# Designing a minibinder against a Spirochaetota protein

The target is a dinitrogenase iron-molybdenum cofactor biosynthesis domain-containing protein from a Spirochaetota bacterium.

Target sequence: MNGVVNKKMKLAFCVKGNDFPLSLDDRFGRSDKFCIVESRTGERLKMVENTMKDLSGSAGVGVVQLLFEEGVEGIVAPHLGPTAEDARNKVNMKLWDQGDSKNVDDALYSWEEGNLKEITGDDKPQGMYRA

Starting binder sequence: SYSPEEQKRIVKNAERVAEFFAYYKGLSEEIRKAMVKAIVDIIKNRYTEKEIKEAAKAFAKKHGLSDEVANELVKAIRRVIRRAAN

Predicted structure:
């Protein structure tokens, strides 16, 4: 509740297409592109093409680097693979699970309300399916 | 030559690139500083694409870094150049 919802932060979202509202992509390393917003205002600062999505490996690590170079401080994203998660932790980039959110506006609203799960460096893998 | 604003962006972005590699690959402070200088020198001297590739490979070899690091450094330098041109 406190702190996170009031912090000014450069956030990145995995996005696809050109629709309004802007749809979330359910892939990280293979995401179509990224939308960078200023979290306090919701202002869309930049759209970043994913130049890593066709790599034959390390696409997720490349995405972490790309976003780090853009000054991104946190990511709202689907599941990261283990090498991307390692890179994210090493550069101290924050991560929230986008969950069932369908578009950037809904995900940002959920983030502001404290309703997205933050993935920390000591979290156990959580993407396991439950029947 | 680059404008004062462009030079500031070059330095700032070169520092972000070197910081990423230093965190991710565990590079010493000495190597991080050397990488910043190399990136800035390459860009300010307007190296060709071939010269960028050769310089990144030489940097990696000098500091015991892999060809993978050299390849990613080339891509990162291209991004610094593109960002400076805004």
């Amino acid at each position: 509740m406190n702190g996170v919802v009031n912090k000014k932060m450069k956030l990145a979202f995995c996005v696809k297409g050109n629709d309004f509202p802007l749809s979330l992509d359910d892939r990280f390393g293979r995401s179509d592109k990224f939308c960078i917003v200023e979290s306090r205002t919701g202002e869309r600062l930049k759209m970043v093409e994913n130049t890593m999505k066709d790599l034959s490996g390390s696409a997720g690590v490349g995405v972490v680097q790309l976003l780090f170079e853009e000054g991104v401080e946190g990511i709202v994203a689907p599941h990261l693979g283990p090498t991307a998660e390692d890179a994210r932790n090493k550069v101290n980039m924050k991560l929230w699970d986008q969950g069932d959110s369908k578009n950037v506006d809904d995900a940002l609203y959920s983030w502001e309300e404290g309703n997205l799960k933050e993935i920390t460096g000591d979290d156990k893998p959580q993407g396991m399916y439950r029947a | 030559s680059y404008s004062p604003e462009e030079q500031k962006r070059i330095v700032k972005n070169a520092e972000r690139v070197a910081e990423f590699f230093a965190y991710y690959k565990g590079l010493s402070e000495e190597i991080r500083k050397a990488m910043v200088k190399a990136i800035v020198d390459i860009i300010k001297n307007r190296y060709t694409e071939k010269e960028i590739k050769e310089a990144a490979k030489a940097f990696a070899k000098k500091h015991g870094l892999s060809d993978e690091v050299a390849n990613e450094l080339v891509k990162a330098i291209r991004r610094v150049i593109r960002r400076a041109a805004n």

Every structure and every effect on binding described here is computed, and none has been measured.

## 1. E72Y and K75V

What happens to binding when the binder carries E72Y and K75V? It is predicted to improve, so this becomes the best design so far.

On the binder's fourth helix, Glu72 only grazes target Gln65, and Lys75 has no lasting partner. Tyr72 lies against target Val61 and Gly62 and hydrogen-bonds to the Ser58 backbone, while Val75 meets target Met52. Binder Arg79 also picks up target Leu66. Uncharged side chains plausibly suit this greasy patch, though either change could be responsible.

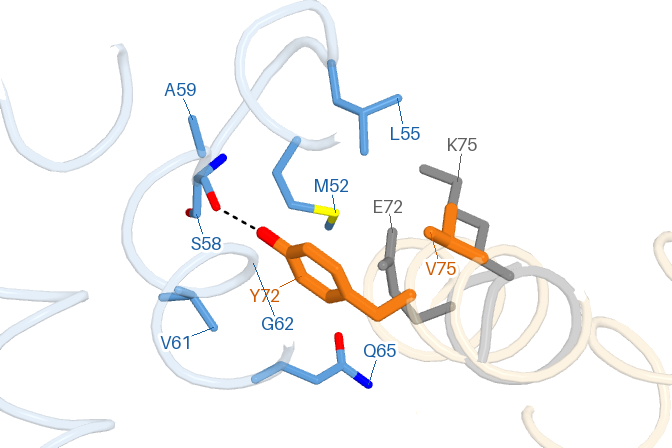
E72Y and K75V near target Met52, Ser58, Val61 and Gly62, with old side chains gray, new ones orange and target residues blue. These views use one predicted model apiece and draw its polar contacts as dashes; the text counts only contacts that most of the models share.

## 2. Y24F and E68M

In which direction does binding go for the Y24F, E68M variant? Downward, according to the prediction.

On the binder's first helix, Phe24 keeps the contacts that Tyr24 makes with target Val61 and Ala87. On the fourth, Glu68 brushes target Ser58, whereas Met68 finds no regular partner. The missing hydroxyl or the missing charge may matter, but the contacts say little about why.

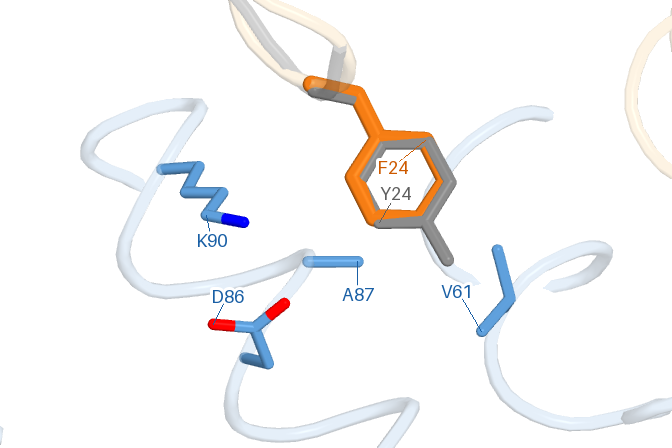
Y24F beside target Val61, Asp86, Ala87 and Lys90.

## 3. F20A and Y23I

Should a binder with F20A and Y23I bind worse than the best design so far? Yes, it is expected to bind far worse.

Binder Phe20 nestles among target Val64, Gln65, Phe68 and Val91, and Tyr23, a helical turn away, also covers Phe68 and Val91. With both rings gone, the candidate cannot be placed reliably on the target. Smaller side chains probably leave this hydrophobic surface poorly covered.

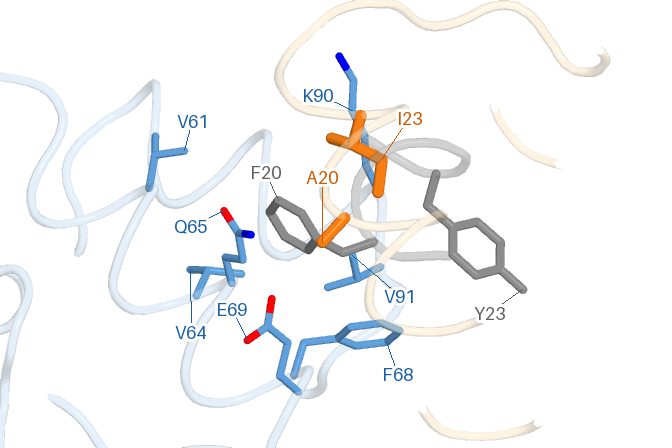
F20A and Y23I with target Val64, Gln65, Phe68 and Val91.

## 4. E19W and R83H

Is the pairing of E19W and R83H an upgrade? No, it is a large predicted downgrade.

Binder Glu19 leans on target Phe68, and binder Arg83 forms salt bridges with target Glu69 and Glu70. The candidate's position on the target is uncertain, so its new contacts are unknown. Histidine, shorter and mostly neutral, would struggle to replace those bridges, although the bulky tryptophan could also interfere.

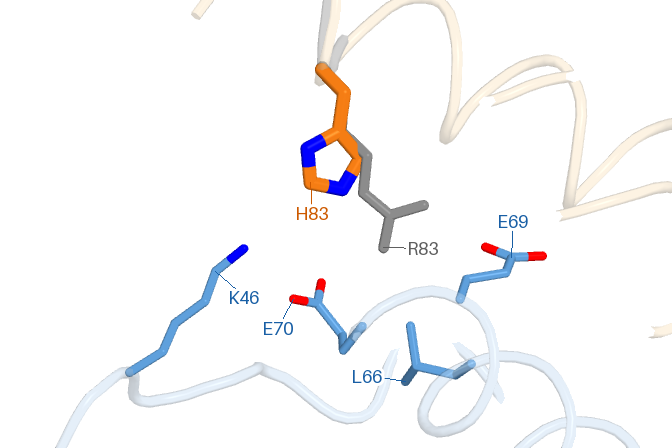
R83H, overlaid on the earlier design's pose, near target Lys46, Glu69 and Glu70.

## 5. E19R and Y24L

Which way does binding move with E19R and Y24L? Sharply downward, in the model.

Binder Arg19 touches target Phe68 just as Glu19 does. Leu24 keeps target Ala87 but loses Val61, perhaps for lack of tyrosine's reach. Binder Arg16 also lets go of target Phe68, moving its hydrogen bond from that residue's backbone to the backbone of Glu69. The first helix seems to fit less well at both ends of its contact patch.

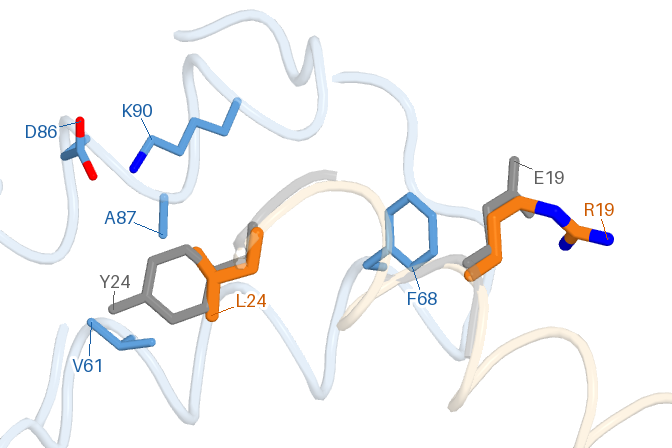
Y24L and E19R with target Val61, Phe68 and Ala87.

## 6. R16K and A76L

Do R16K and A76L sacrifice binding strength? Yes, a great deal of predicted strength is lost.

Binder Arg16 rests against target Phe68 and Glu69 and hydrogen-bonds to the Phe68 backbone. Binder Ala76, on the fourth helix, just skims target Gln65 and Glu69. No dependable arrangement emerges for the candidate. Lysine keeps the charge but lacks arginine's flat hydrogen-bonding tip, and leucine may be too large for alanine's space.

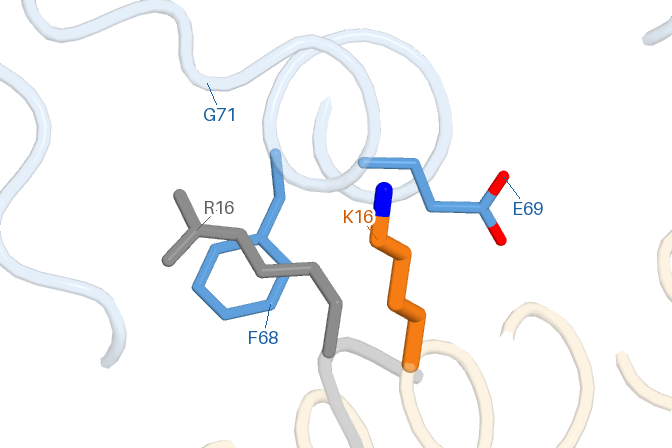
R16K beside target Phe68, Glu69 and Gly71.

## 7. Y24Q and Y72H

What becomes of binding when the binder carries Y24Q and Y72H? It probably deteriorates.

Binder Gln24 hydrogen-bonds to the backbone of target Ala87 and reaches Lys90, but gives up Val61. His72 holds on to target Val61 while losing Gly62 and the bond to Ser58. Binder Phe21 gains target Gln65. The additions apparently fail to make up for trading both tyrosines for smaller, more polar residues.

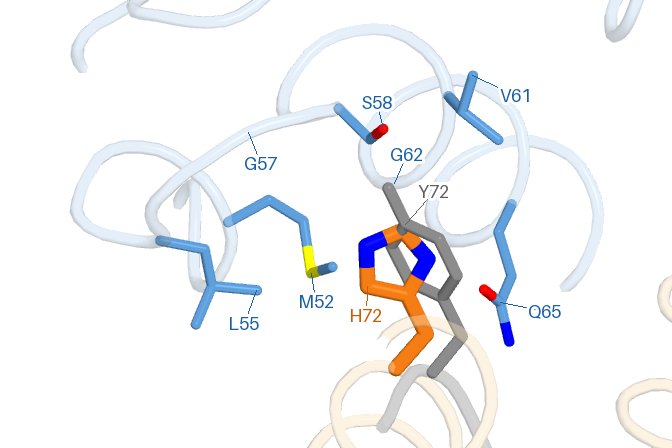
Y72H near target Ser58, Val61, Gly62 and Gln65.

## 8. E68L and Y72N

Does the E68L, Y72N variant shift binding in either direction? No, predicted binding stays about level, and the changes are not kept.

Binder Asn72 loses tyrosine's hydrogen bond and only brushes target Met52, Val61 and Gln65. Meanwhile, binder Leu68 settles against target Ser58, and binder Phe21 meets target Gln65. Either these gains offset the loss or the tyrosine contributes less than its contacts suggest.

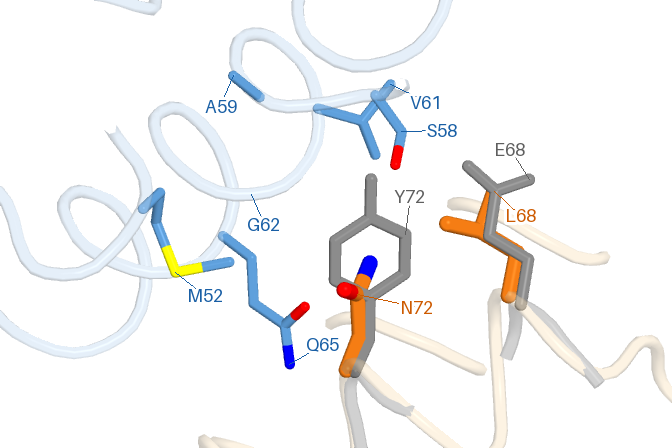
Y72N and E68L with target Met52, Ser58, Val61 and Gln65.

## 9. V17L and A76R

Would we expect V17L and A76R to weaken binding? Yes, the prediction is far worse.

Binder Val17, on the first helix, and Ala76, on the fourth, both border target Glu69. Both changes add bulk there, and the model cannot settle on a bound arrangement. Arginine beside a glutamate looks attractive, but crowding may outweigh any benefit from the charge.

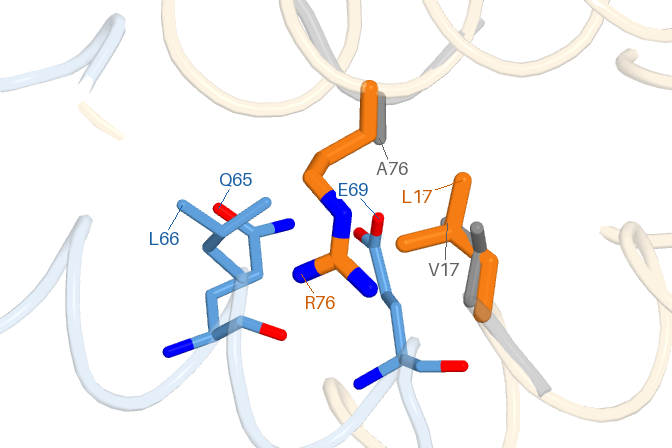
A76R and V17L, overlaid on the earlier design's pose, near target Gln65, Leu66 and Glu69.

## 10. Y72L and R79H

Do Y72L and R79H make an upgrade? Yes, a predicted upgrade, and this is now the best design so far, with Val75 carried along.

Binder Arg79 touches target Leu66 and forms a salt bridge with Glu69. His79 instead fits against target Thr51 and Glu69, hydrogen-bonding to both. Leu72 gives up tyrosine's contacts, but its backbone hydrogen-bonds to target Gln65, which binder Phe21 now touches too. A compact ring linking polar partners may serve better than a long, flexible charge, though the changes are not tested separately.

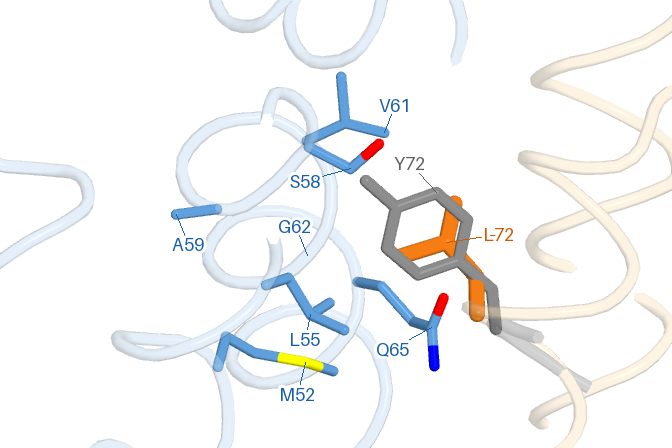
Y72L near target Ser58, Val61, Gly62 and Gln65.

## 11. R16Q and H79Y

Where does binding head with R16Q and H79Y? Steeply downward, by the computation.

Glutamine removes the charge and some of the length with which binder Arg16 reaches target Phe68 and Glu69. Tyrosine is longer than binder His79 and may not fit between target Thr51 and Glu69. Both remain guesses, because the modelled complex is too uncertain to read.

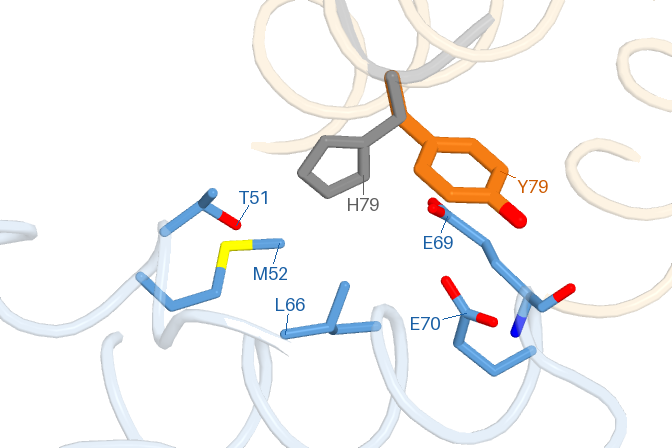
H79Y, overlaid on the earlier design's pose, near target Thr51, Leu66 and Glu69.

## 12. E19A and L72M

Is binding strength given up with E19A and L72M? Yes, the predicted loss is large.

Binder Ala19 still touches target Phe68. Met72 retains the backbone hydrogen bond to target Gln65 and adds close contact with that residue and Val61. These contacts do not explain the drop, and they show that touching more of the target need not improve a design.

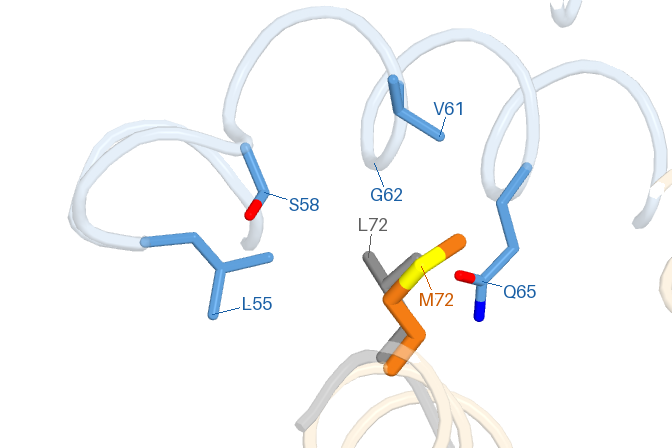
L72M beside target Val61, Gly62 and Gln65.

## 13. R16T and A76H

How does binding respond when the binder carries R16T and A76H? It probably deteriorates a great deal.

Binder Thr16 stays against target Phe68 and Glu69 but loses the backbone hydrogen bond. His76 presses on target Met52, Gln65, Leu66 and Glu69 and hydrogen-bonds to Glu69. Its neighbors lose out: binder Val17 parts from target Glu69, Leu72 loses its bond to Gln65, and His79 its bond to Glu69. The larger residue at 76 may be wedging them away.

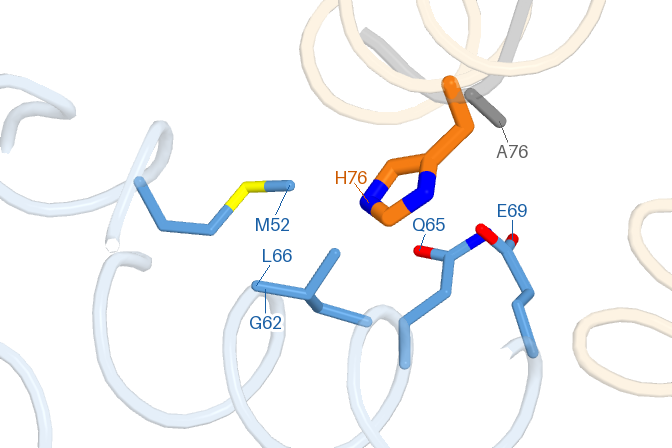
A76H among target Met52, Gln65, Leu66 and Glu69.

## 14. F20Y and H79Q

For the F20Y, H79Q variant, which way does binding shift? Far downward, the model predicts.

Binder Tyr20 keeps phenylalanine's partners, target Val64, Gln65, Phe68 and Val91, but brings a hydroxyl into a largely nonpolar site. Gln79 loses histidine's hydrogen bonds and merely grazes target Thr51, Leu66 and Glu69. That loosening is the visible difference, though burying the hydroxyl could also be costly.

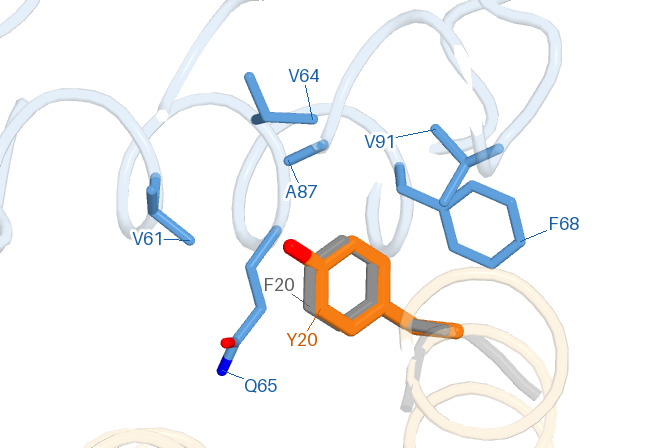
F20Y among target Val64, Gln65, Phe68 and Val91.

## 15. Y23F and R82K

Should Y23F and R82K leave the binder weaker than the best design so far? No, it is expected to bind about equally well, and the changes are not adopted.

Binder Phe23 covers target Phe68 and Val91 as Tyr23 does, suggesting that the hydroxyl is dispensable. On the fourth helix, Arg82 only skims target Thr51, so little seems lost when Lys82 makes no lasting contact.

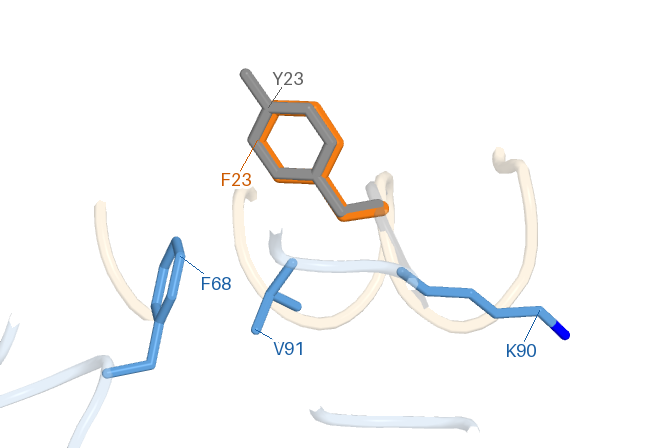
Y23F beside target Phe68, Lys90 and Val91.

## 16. L72M and A76G

Are L72M and A76G an upgrade? No, they are a predicted downgrade.

Binder Met72 again lies against target Val61 and Gln65 and keeps its backbone bond. Gly76, like alanine, lightly touches target Gln65 and Glu69, and binder Glu68 gains a hydrogen bond to target Ser58. The contacts offer no reason for the decline. Glycine may destabilize the helix, but methionine, present in both this candidate and candidate 12, is also suspect.

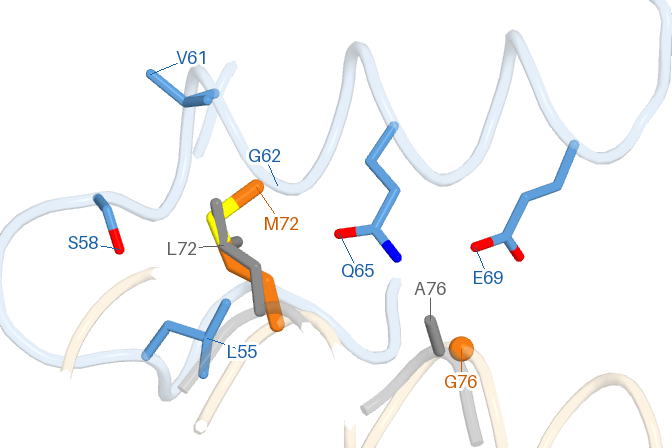
L72M and A76G with target Val61, Gln65 and Glu69.

## 17. R16E and F20M

In which direction do R16E and F20M take binding? A long way down, in the prediction.

The candidate has no trustworthy placement on the target. Binder Glu16 would put a negative charge near target Glu69, where arginine offers a positive one. Met20 is hydrophobic but flexible, and may fill the site by target Val64, Phe68 and Val91 less well than a flat ring.

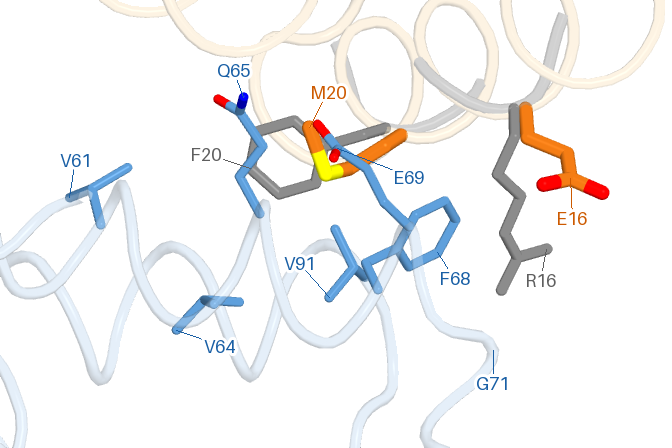
F20M and R16E, overlaid on the earlier design's pose, near target Val64, Phe68, Glu69 and Val91.

## 18. R16T and E19Y

Do R16T and E19Y cost binding strength? Yes, predicted strength falls heavily.

Binder Arg16 and Glu19 both lie against target Phe68, and after these changes the bound arrangement is unresolved. Threonine is probably too short for arginine's backbone hydrogen bond, as candidate 13 suggests. Tyrosine could in principle stack with target Phe68, but nothing here shows that it helps.

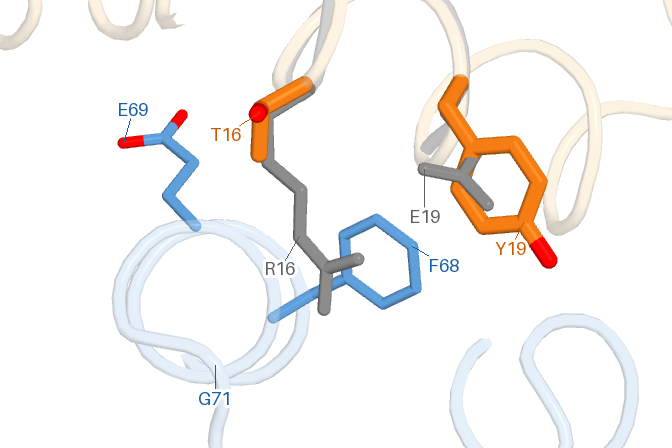
R16T and E19Y, overlaid on the earlier design's pose, near target Phe68, Glu69 and Gly71.

## The resulting design

Candidate 10 is the best overall. It differs from the start by E72L, K75V and R79H, has a confidently modelled interface, and is predicted to bind far better.

Final binder sequence: SYSPEEQKRIVKNAERVAEFFAYYKGLSEEIRKAMVKAIVDIIKNRYTEKEIKEAAKAFAKKHGLSDEVANLLVVAIRHVIRRAAN

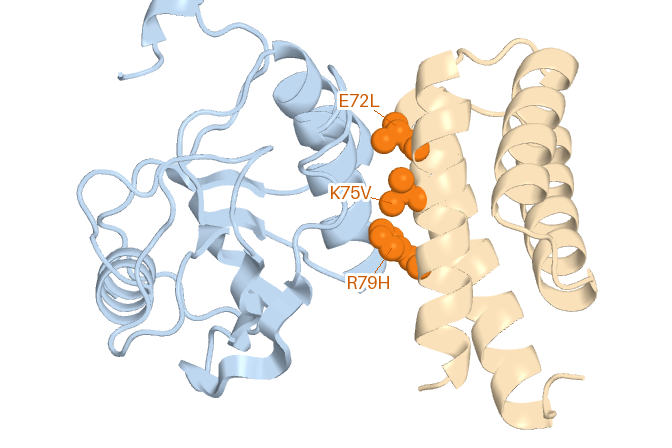
The final complex, with the target pale blue, the binder pale orange and side chains that differ from the start as orange spheres.

## What this target wants from a binder

Because every candidate carries two changes, preferences at single positions are inferences.

On the binder's first helix, the predictions favor aromatic rings over target Val61, Val64, Phe68, Ala87 and Val91: phenylalanine at 20, tyrosine or phenylalanine at 23, and tyrosine at 24. They also favor keeping binder Arg16, which bonds to the target's Phe68 backbone, along with Val17 and Glu19. Every candidate altering 16, 19 or 20 is predicted to bind far worse.

On the fourth helix, they favor leucine at 72 together with histidine at 79, which links target Thr51 and Glu69. They also favor valine at 75 against target Met52, alanine at 76, and arginine at 83 for target Glu69 and Glu70.

The predictions argue against bulk or glycine at binder position 76, methionine at 72, and the loss of the first helix's rings. Extra contacts alone are a poor guide, especially when they come at the expense of existing hydrogen bonds around target Gln65, Phe68 and Glu69.